# Fitting a nanobody to a death-on-curing toxin

This site on a *Lacticaseibacillus* death-on-curing family toxin, from a type II toxin-antitoxin system, posed a mixed chemical problem. A nanobody had to cover a nonpolar helix face, satisfy the polar groups of an adjoining loop and accommodate acidic side chains nearby. All structures were modelled, and changes in binding reflect how a prediction model rated each interface, not measurements.

Target: MKYLSAASIIAINVRIQQRFGTTPSIRDAEALDYIVKSASQEVFGRVLYPEIEQLATFYLIKVTKKHVFNDANKRTALQSAVMFLDRNEYELKVDHQIRVAKQVVRIAQINGEPDSLRRETEMLVRESIIKL

Starting nanobody: EVQLVESGGGLVQAGGSLRLSCVASGIDLDGRVLAWYRQPPGNERDWVATIDPKNTSYADSVKGRFTVSRDNAKNTLYLQMNSLEPEDTATYYCWDALKDIWGQGTLVTVSS

Co-folded model of the target and the binder:
């Protein structure tokens, strides 16, 4: 499993903001550091997110909800998941990109991180990826 | 061509101070998101500090001891490191987020 670094996620946000001509600003760099370290965390010798769709879902939810950046958190979460999938020899189906983007909007709108949201998102990711 | 060059590393005793510099060429550091990372021997790169147009942020392990700053006139990023500990021993890298480029690093060794 190849994990994302904090640098990779910041670079994504900065490039999105450059494209739109806005000034990048990081609201909570410590939260991002925690997110990336938690992605590979083990409990009783087991990783918390052993499956590809589980870890992609983790990035989608955490980057969206933890307000790491002052702007573009939803787009950053989506592009981070795409980069993560690509690094692990998966690709997001082209005709599913809008569906996953809509799921990120839904993640942002729902209060908290209920198990049903996580399971729903994992199911969508599983349907939306192909092995390269 | 774009380059970042770190300097100012060396051997220092615990409790000492060092100031690292990162000189940029081919890019203007004004308005950029920049960071310092460090790689302890045999370990992965760890985040140290970030500076953007509005804010600075620090890893918990360095808060109160390290200060990141930039001098736009000299096109240089700095890391002031005070109260150094043996655990701060690492190769220190500067990083530009927009170009996703790293310097070659400068070694800091803190002896007990």
């Amino acid at each position: 499993m190849k994990y994302l670094s904090a640098a990779s996620i910041i670079a994504i946000n900065v490039r999105i903001q450059q494209r739109f001509g806005t000034t990048p600003s990081i609201r909570d760099a410590e939260a991002l550091d925690y997110i990336v370290k938690s992605a590979s965390q083990e409990v009783f010798g087991r990783v918390l997110y052993p499956e590809i769709e589980q870890l992609a879902t983790f990035y989608l939810i955490k980057v969206t909800k933890k307000h790491v950046f002052n702007d573009a958190n939803k787009r950053t979460a989506l592009q981070s998941a795409v980069m993560f999938l690509d690094r692990n020899e998966y690709e997001l189906k082209v005709d599913h990109q809008i569906r996953v983007a809509k799921q990120v909007v839904r993640i942002a709108q729902i209060n908290g991180e209920p198990d049903s949201l996580r399971r729903e998102t994992e199911m969508l990711v599983r349907e939306s990826i192909i092995k390269l | 061509e774009v380059q970042l060059v770190e300097s100012g590393g060396g051997l220092v005793q615990a409790g000492g101070s060092l100031r690292l510099s990162c000189v940029a060429s081919g890019i203007d550091l004004d308005g950029r998101v920049l960071a310092w990372y460090r790689q302890p021997p045999g370990n992965e790169r760890d985040w140290v500090a970030t500076i953007d147009p509005k804010n600075t942020s620090y890893a918990d392990s360095v808060k109160g001891r390290f200060t990141v700053s930039r001098d736009n006139a000299k096109n240089t990023l700095y890391l002031q490191m005070n109260s150094l500990e043996p655990e701060d021993t690492a190769t220190y890298y500067c990083w530009d987020a927009l170009k996703d480029i790293w310097g070659q690093g400068t070694l800091v060794t803190v002896s007990s």

Numbering is sequential along each chain, not an antibody scheme, and residues belong to the nanobody unless marked as the target's. Initially, V33, W95, A97 and W102 covered the helix bearing target A7, I10 and V14. CDR2 met the loop around target S25, and framework W47 lay against target A29, E30 and D33.

## P53S + L98Q

In CDR2, P53 rested on target T23. In CDR3, L98 contacted target V14, R15 and Q18, its backbone hydrogen-bonding to that arginine. With both replaced, predicted affinity increased, and this design became the running best.

S53 only grazed the loop, while Q98 gave up the valine and arginine contacts but hydrogen-bonded to target Q18. Pairing amides may have helped, although neither replacement was tested alone.

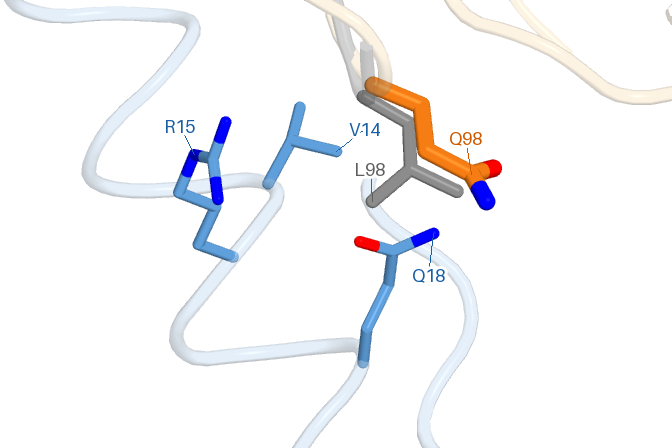
L98Q beside target V14, R15 and Q18, with the old side chain gray, the new one orange and target residues blue. In every panel, a dashed line is a polar contact in that particular model; the text counts only contacts that most of the models share.

## T50Y

T50, in CDR2, scarcely reached target I26. Computed binding went up sharply with tyrosine, which was carried forward.

The ring lay against target I10, I26 and A29, probably filling a nonpolar space that threonine was too short to occupy. D52 also gained a hydrogen bond to target S25.

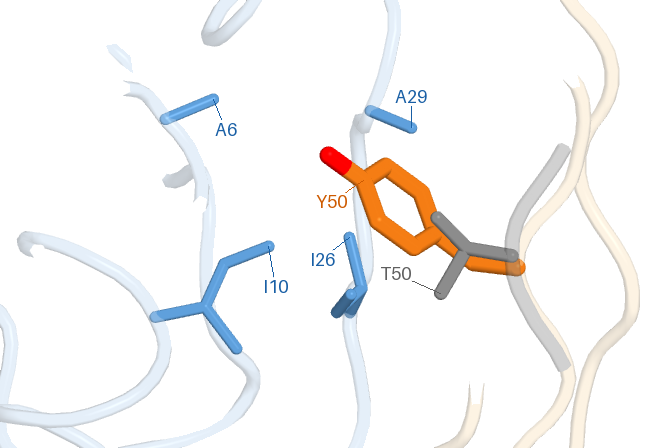
T50Y among target A6, I10, I26 and A29.

## Y50G

Glycine removed the side chain that bridged target I10, I26 and A29. This design scored far below the running best.

The nanobody could not be placed reliably, plausibly because glycine left a cavity and loosened the backbone.

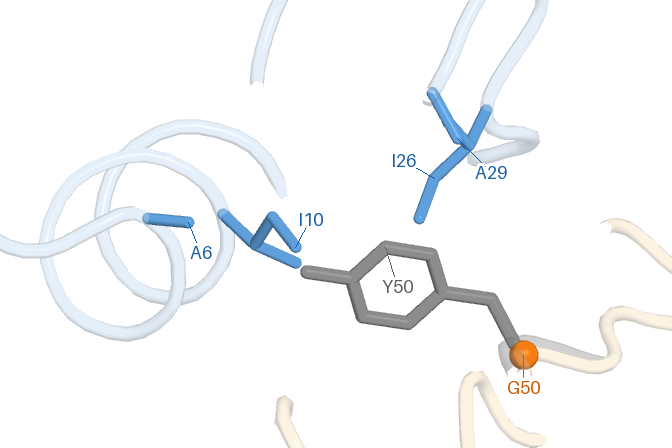
Y50G laid onto the earlier pose, with target A6, I10, I26 and A29.

## S57N + D100S

S57 in CDR2 brushed target I26 and A29, while D100 in CDR3 leaned on target A11. The pair was predicted to be neutral and was not kept.

N57 hydrogen-bonded to the backbone of target I26 and A29, and K54 settled against target S25. However, S100 hardly reached target A11, and W102 lost target A7. Gains and losses may have cancelled.

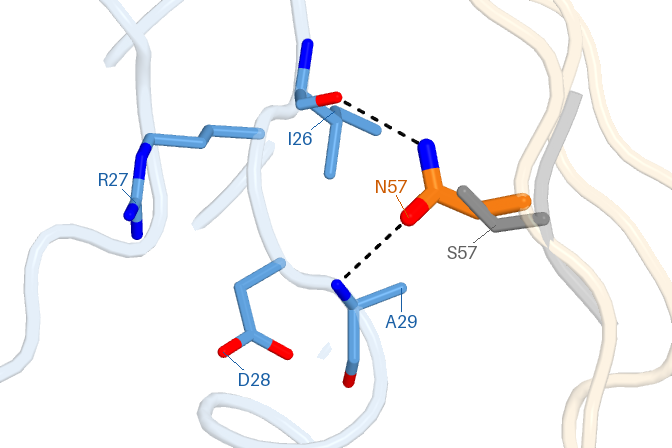
S57N alongside target I26, R27, D28 and A29.

## D52Q

D52, in CDR2, hydrogen-bonded to target S25 and the backbone of target I26. Glutamine was expected to hurt considerably.

Q52 bonded to the backbone of target P24 instead. V33 lost target V14 and P24, and Y50 lost target I10, suggesting that the longer side chain disturbed the neighboring nonpolar fit.

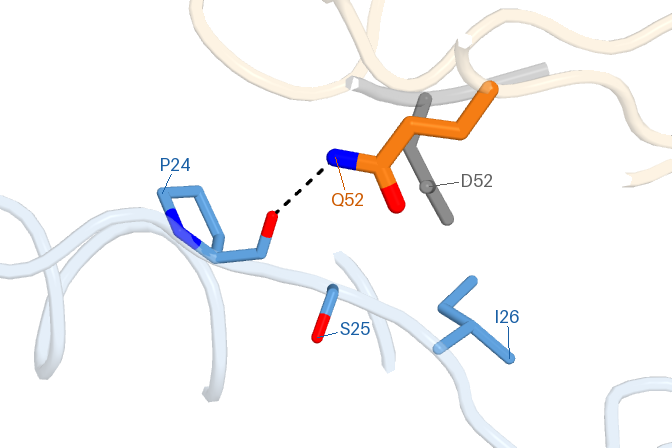
D52Q next to target P24, S25 and I26.

## W95V + A97I

In CDR3, W95 covered target A7 and I10, and A97 sat against target V14. Predicted affinity decreased steeply when both were replaced.

No dependable pose emerged. Valine may have uncovered the helix, or isoleucine may have crowded it; this design could not separate those effects.

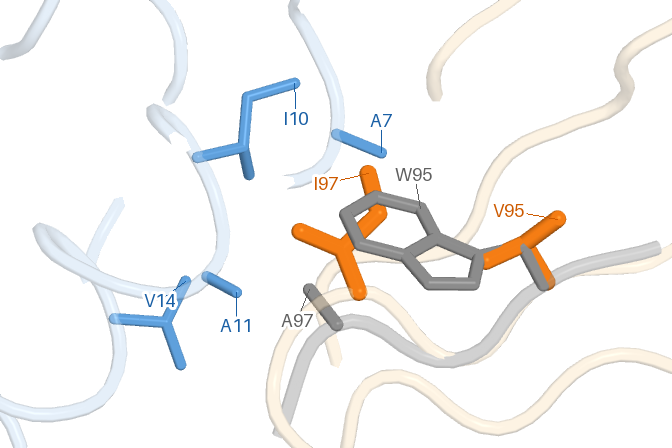
W95V + A97I laid onto the earlier pose, with target A7, I10, A11 and V14.

## D52V + Q98H

D52 held target S25 and I26 through hydrogen bonds, as Q98 did target Q18. Replacing them together was predicted to be strongly deleterious.

The binding geometry was uncertain. Valine's side chain cannot hydrogen-bond, which offered a likely explanation, but histidine may have contributed.

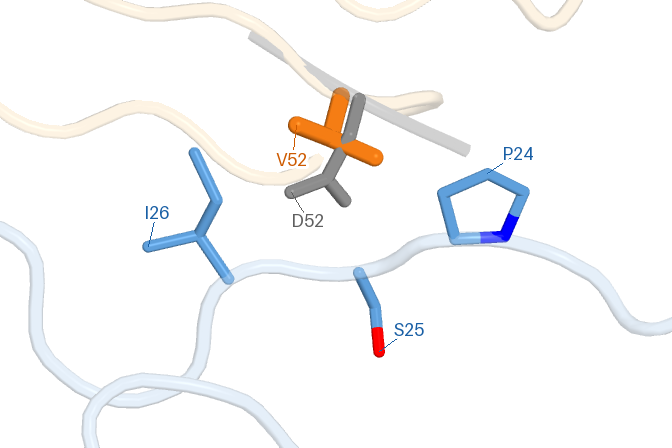
D52V near target P24, S25 and I26.

## Y50R

Arginine replaced the ring lying against target I10, I26 and A29. Computed binding went down.

Of those partners, R50 kept only target I10. Although Q98 gained target V14, W47 lost target A29, and framework D46 lost both its salt bridge to target K37 and its proximity to like-charged target D33. A flexible, charged chain probably suited this nonpolar patch poorly.

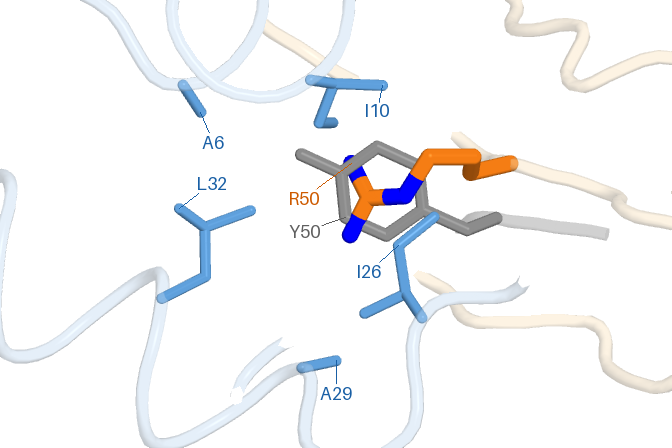
Y50R among target A6, I10, I26, A29 and L32.

## S57D

Aspartate took the place of a serine in light contact with target I26 and A29. The design scored far below the running best.

With no trustworthy pose, the cause remained uncertain, though nearby target D28 and E30 could have repelled the added negative charge.

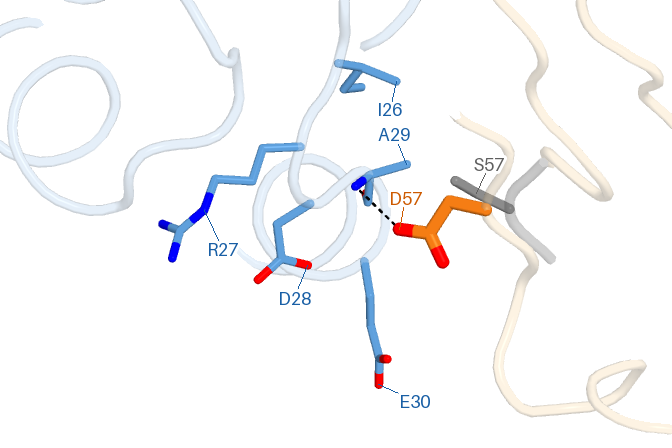
S57D beside target I26, R27, D28, A29 and E30.

## K54G + Y58M

Both CDR2 positions were peripheral, K54 skimming target S25 and Y58 target E30. Predicted affinity was essentially unchanged, so the running best stayed.

G54 made no consistent contact, M58 still skimmed target E30, and K63 lost its salt bridge to that glutamate. That bridge appeared dispensable in this combination.

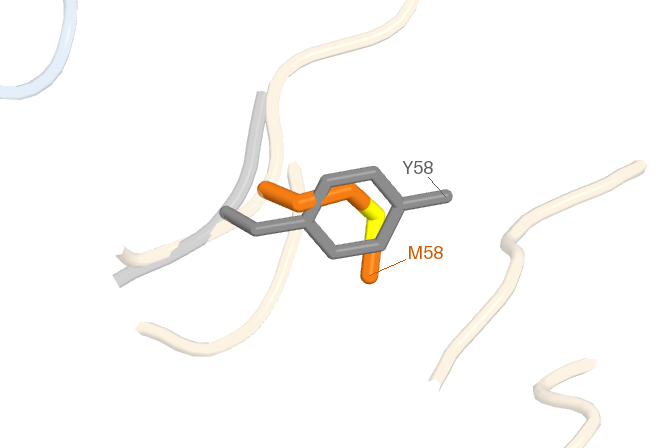
Y58M, with no target residue close enough to draw.

## Y58W

Tryptophan enlarged the ring at position 58, which had only grazed target E30. Computed binding went down markedly.

W58 remained just as marginal, while D100 lost its contact with target A11. These small changes did not explain so large a drop.

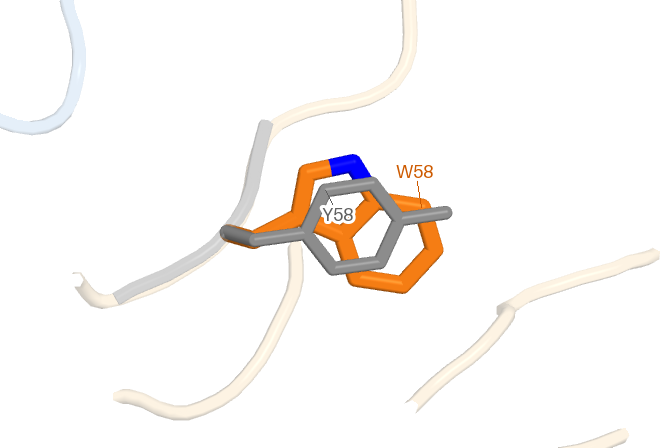
Y58W, with no target residue within drawing distance.

## N55S

N55, in CDR2, hydrogen-bonded to target S25 and the backbone of target I26. Shortening it to serine was expected to hurt badly.

S55 merely brushed target I26, and D52 also lost its hydrogen bond to target S25. This suggested that N55 and D52 held the loop as a mutually supporting network.

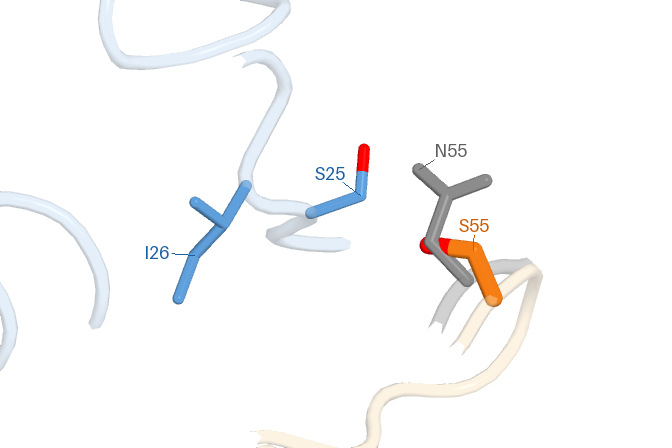
N55S facing target S25 and I26.

## Y50F

Phenylalanine removed only the hydroxyl from the tyrosine contacting target I10, I26 and A29. Predicted affinity decreased greatly.

The ring kept those partners, but N55 lost its hydrogen bond to target S25. The hydroxyl may have supported the neighboring polar network indirectly, though it had shown no hydrogen bond of its own to the target.

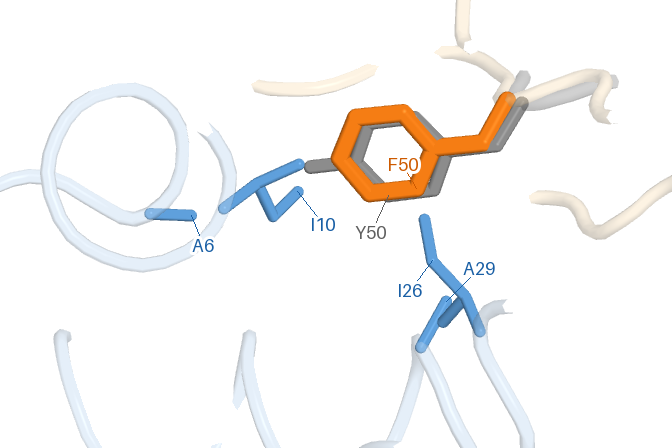
Y50F among target A6, I10, I26 and A29.

## V33F

V33, in CDR1, nestled against target V14 and P24. Phenylalanine there was predicted to be highly deleterious.

F33 kept target V14, left target P24 and reached target I10 and I26. Y50 already covered those residues, so the new ring may have crowded an occupied space.

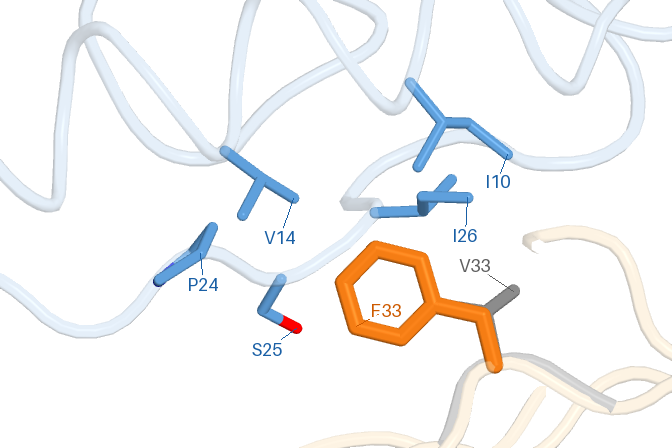
V33F with the old binder laid onto the new pose, showing target I10, V14, P24, S25 and I26.

## Y50R + S57I

Y50 spanned target I10, I26 and A29, and S57 lightly touched target I26 and A29. The double replacement scored far below the running best.

R50 retained target I10 and formed a salt bridge with target D33, while I57 met target A29. D46 and W47 lost the same contacts as with Y50R alone. The new charge pair apparently could not make up for the ring, and isoleucine may have added a cost.

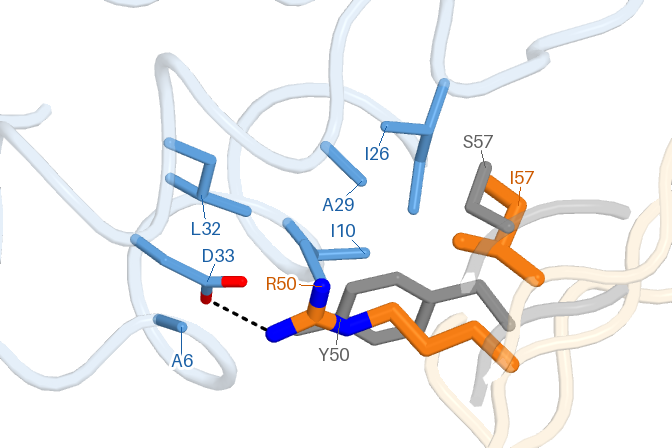
Y50R + S57I near target I10, I26, A29 and D33.

## Y58K

Lysine put a positive charge where tyrosine had skimmed target E30. Computed binding went down steeply.

K58 made only glancing contact with that glutamate and formed no salt bridge. The contacts left the loss unexplained.

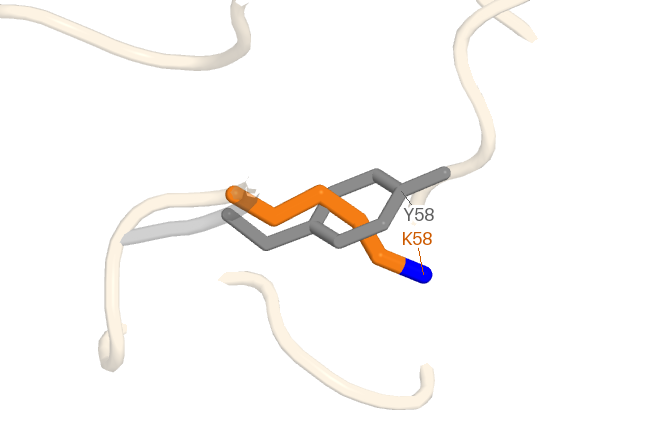
Y58K, with no target residue near enough to show.

## S57N

S57, in faint contact with target I26 and A29, became asparagine, this time with D100 retained. Predicted affinity increased, making this the running best.

N57 again hydrogen-bonded to the backbone of target I26 and A29 and rested against the latter, while K54 met target S25. The neutral amide probably reached backbone groups that serine could not. W102 kept target A7, and the comparison suggested that D100S had masked the benefit earlier.

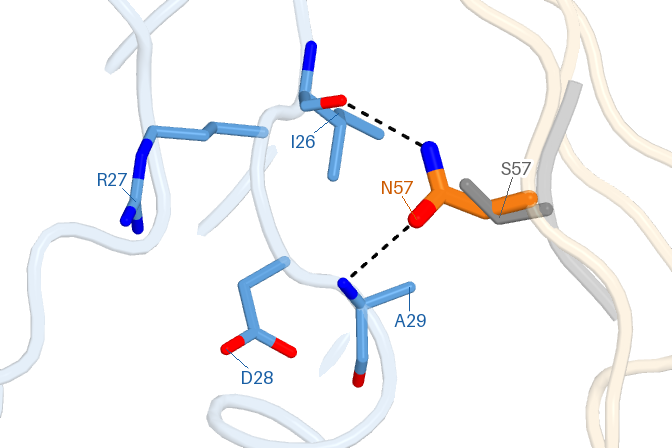
S57N alongside target I26, R27, D28 and A29.

## P53S + L98Q + T50Y + S57N

The best design overall carried these replacements, scored far above the start and had a confidently predicted interface.

Final nanobody: EVQLVESGGGLVQAGGSLRLSCVASGIDLDGRVLAWYRQPPGNERDWVAYIDSKNTNYADSVKGRFTVSRDNAKNTLYLQMNSLEPEDTATYYCWDAQKDIWGQGTLVTVSS

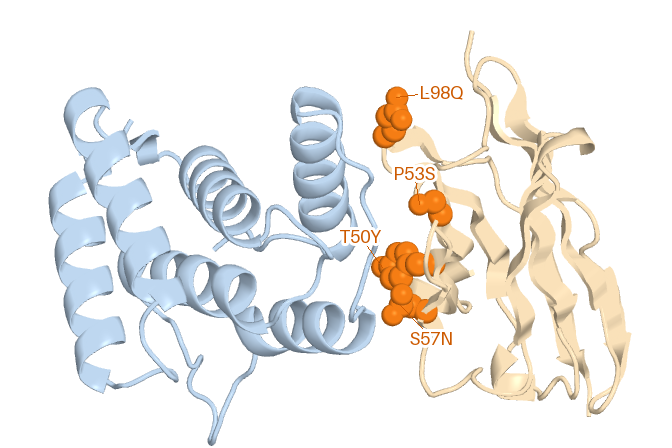
The final complex, with the target pale blue, the binder pale orange and side chains that differ from the start as orange spheres.

## What the predictions favored

The predictions favored tyrosine at position 50, against target I10, I26 and A29; even phenylalanine was no substitute. Along target S25 to A29, they preferred hydrogen-bonding side chains of suitable reach: D52, N55 and N57.

On the nonpolar helix, they favored compact V33 and the combination of broad W95 with small A97. Q98 supplied an amide for target Q18, though its benefit was seen only together with S53. Keeping D100 also appeared preferable.

They disfavored extra bulk at 33, a longer side chain at 52, a shorter one at 55, negative charge at 57, and glycine or arginine at 50. Tryptophan and lysine at 58 also fared poorly, despite that position's slight contact. Overall, the modelled site rewarded a close nonpolar fit and hydrogen bonds to its backbone more than added charge.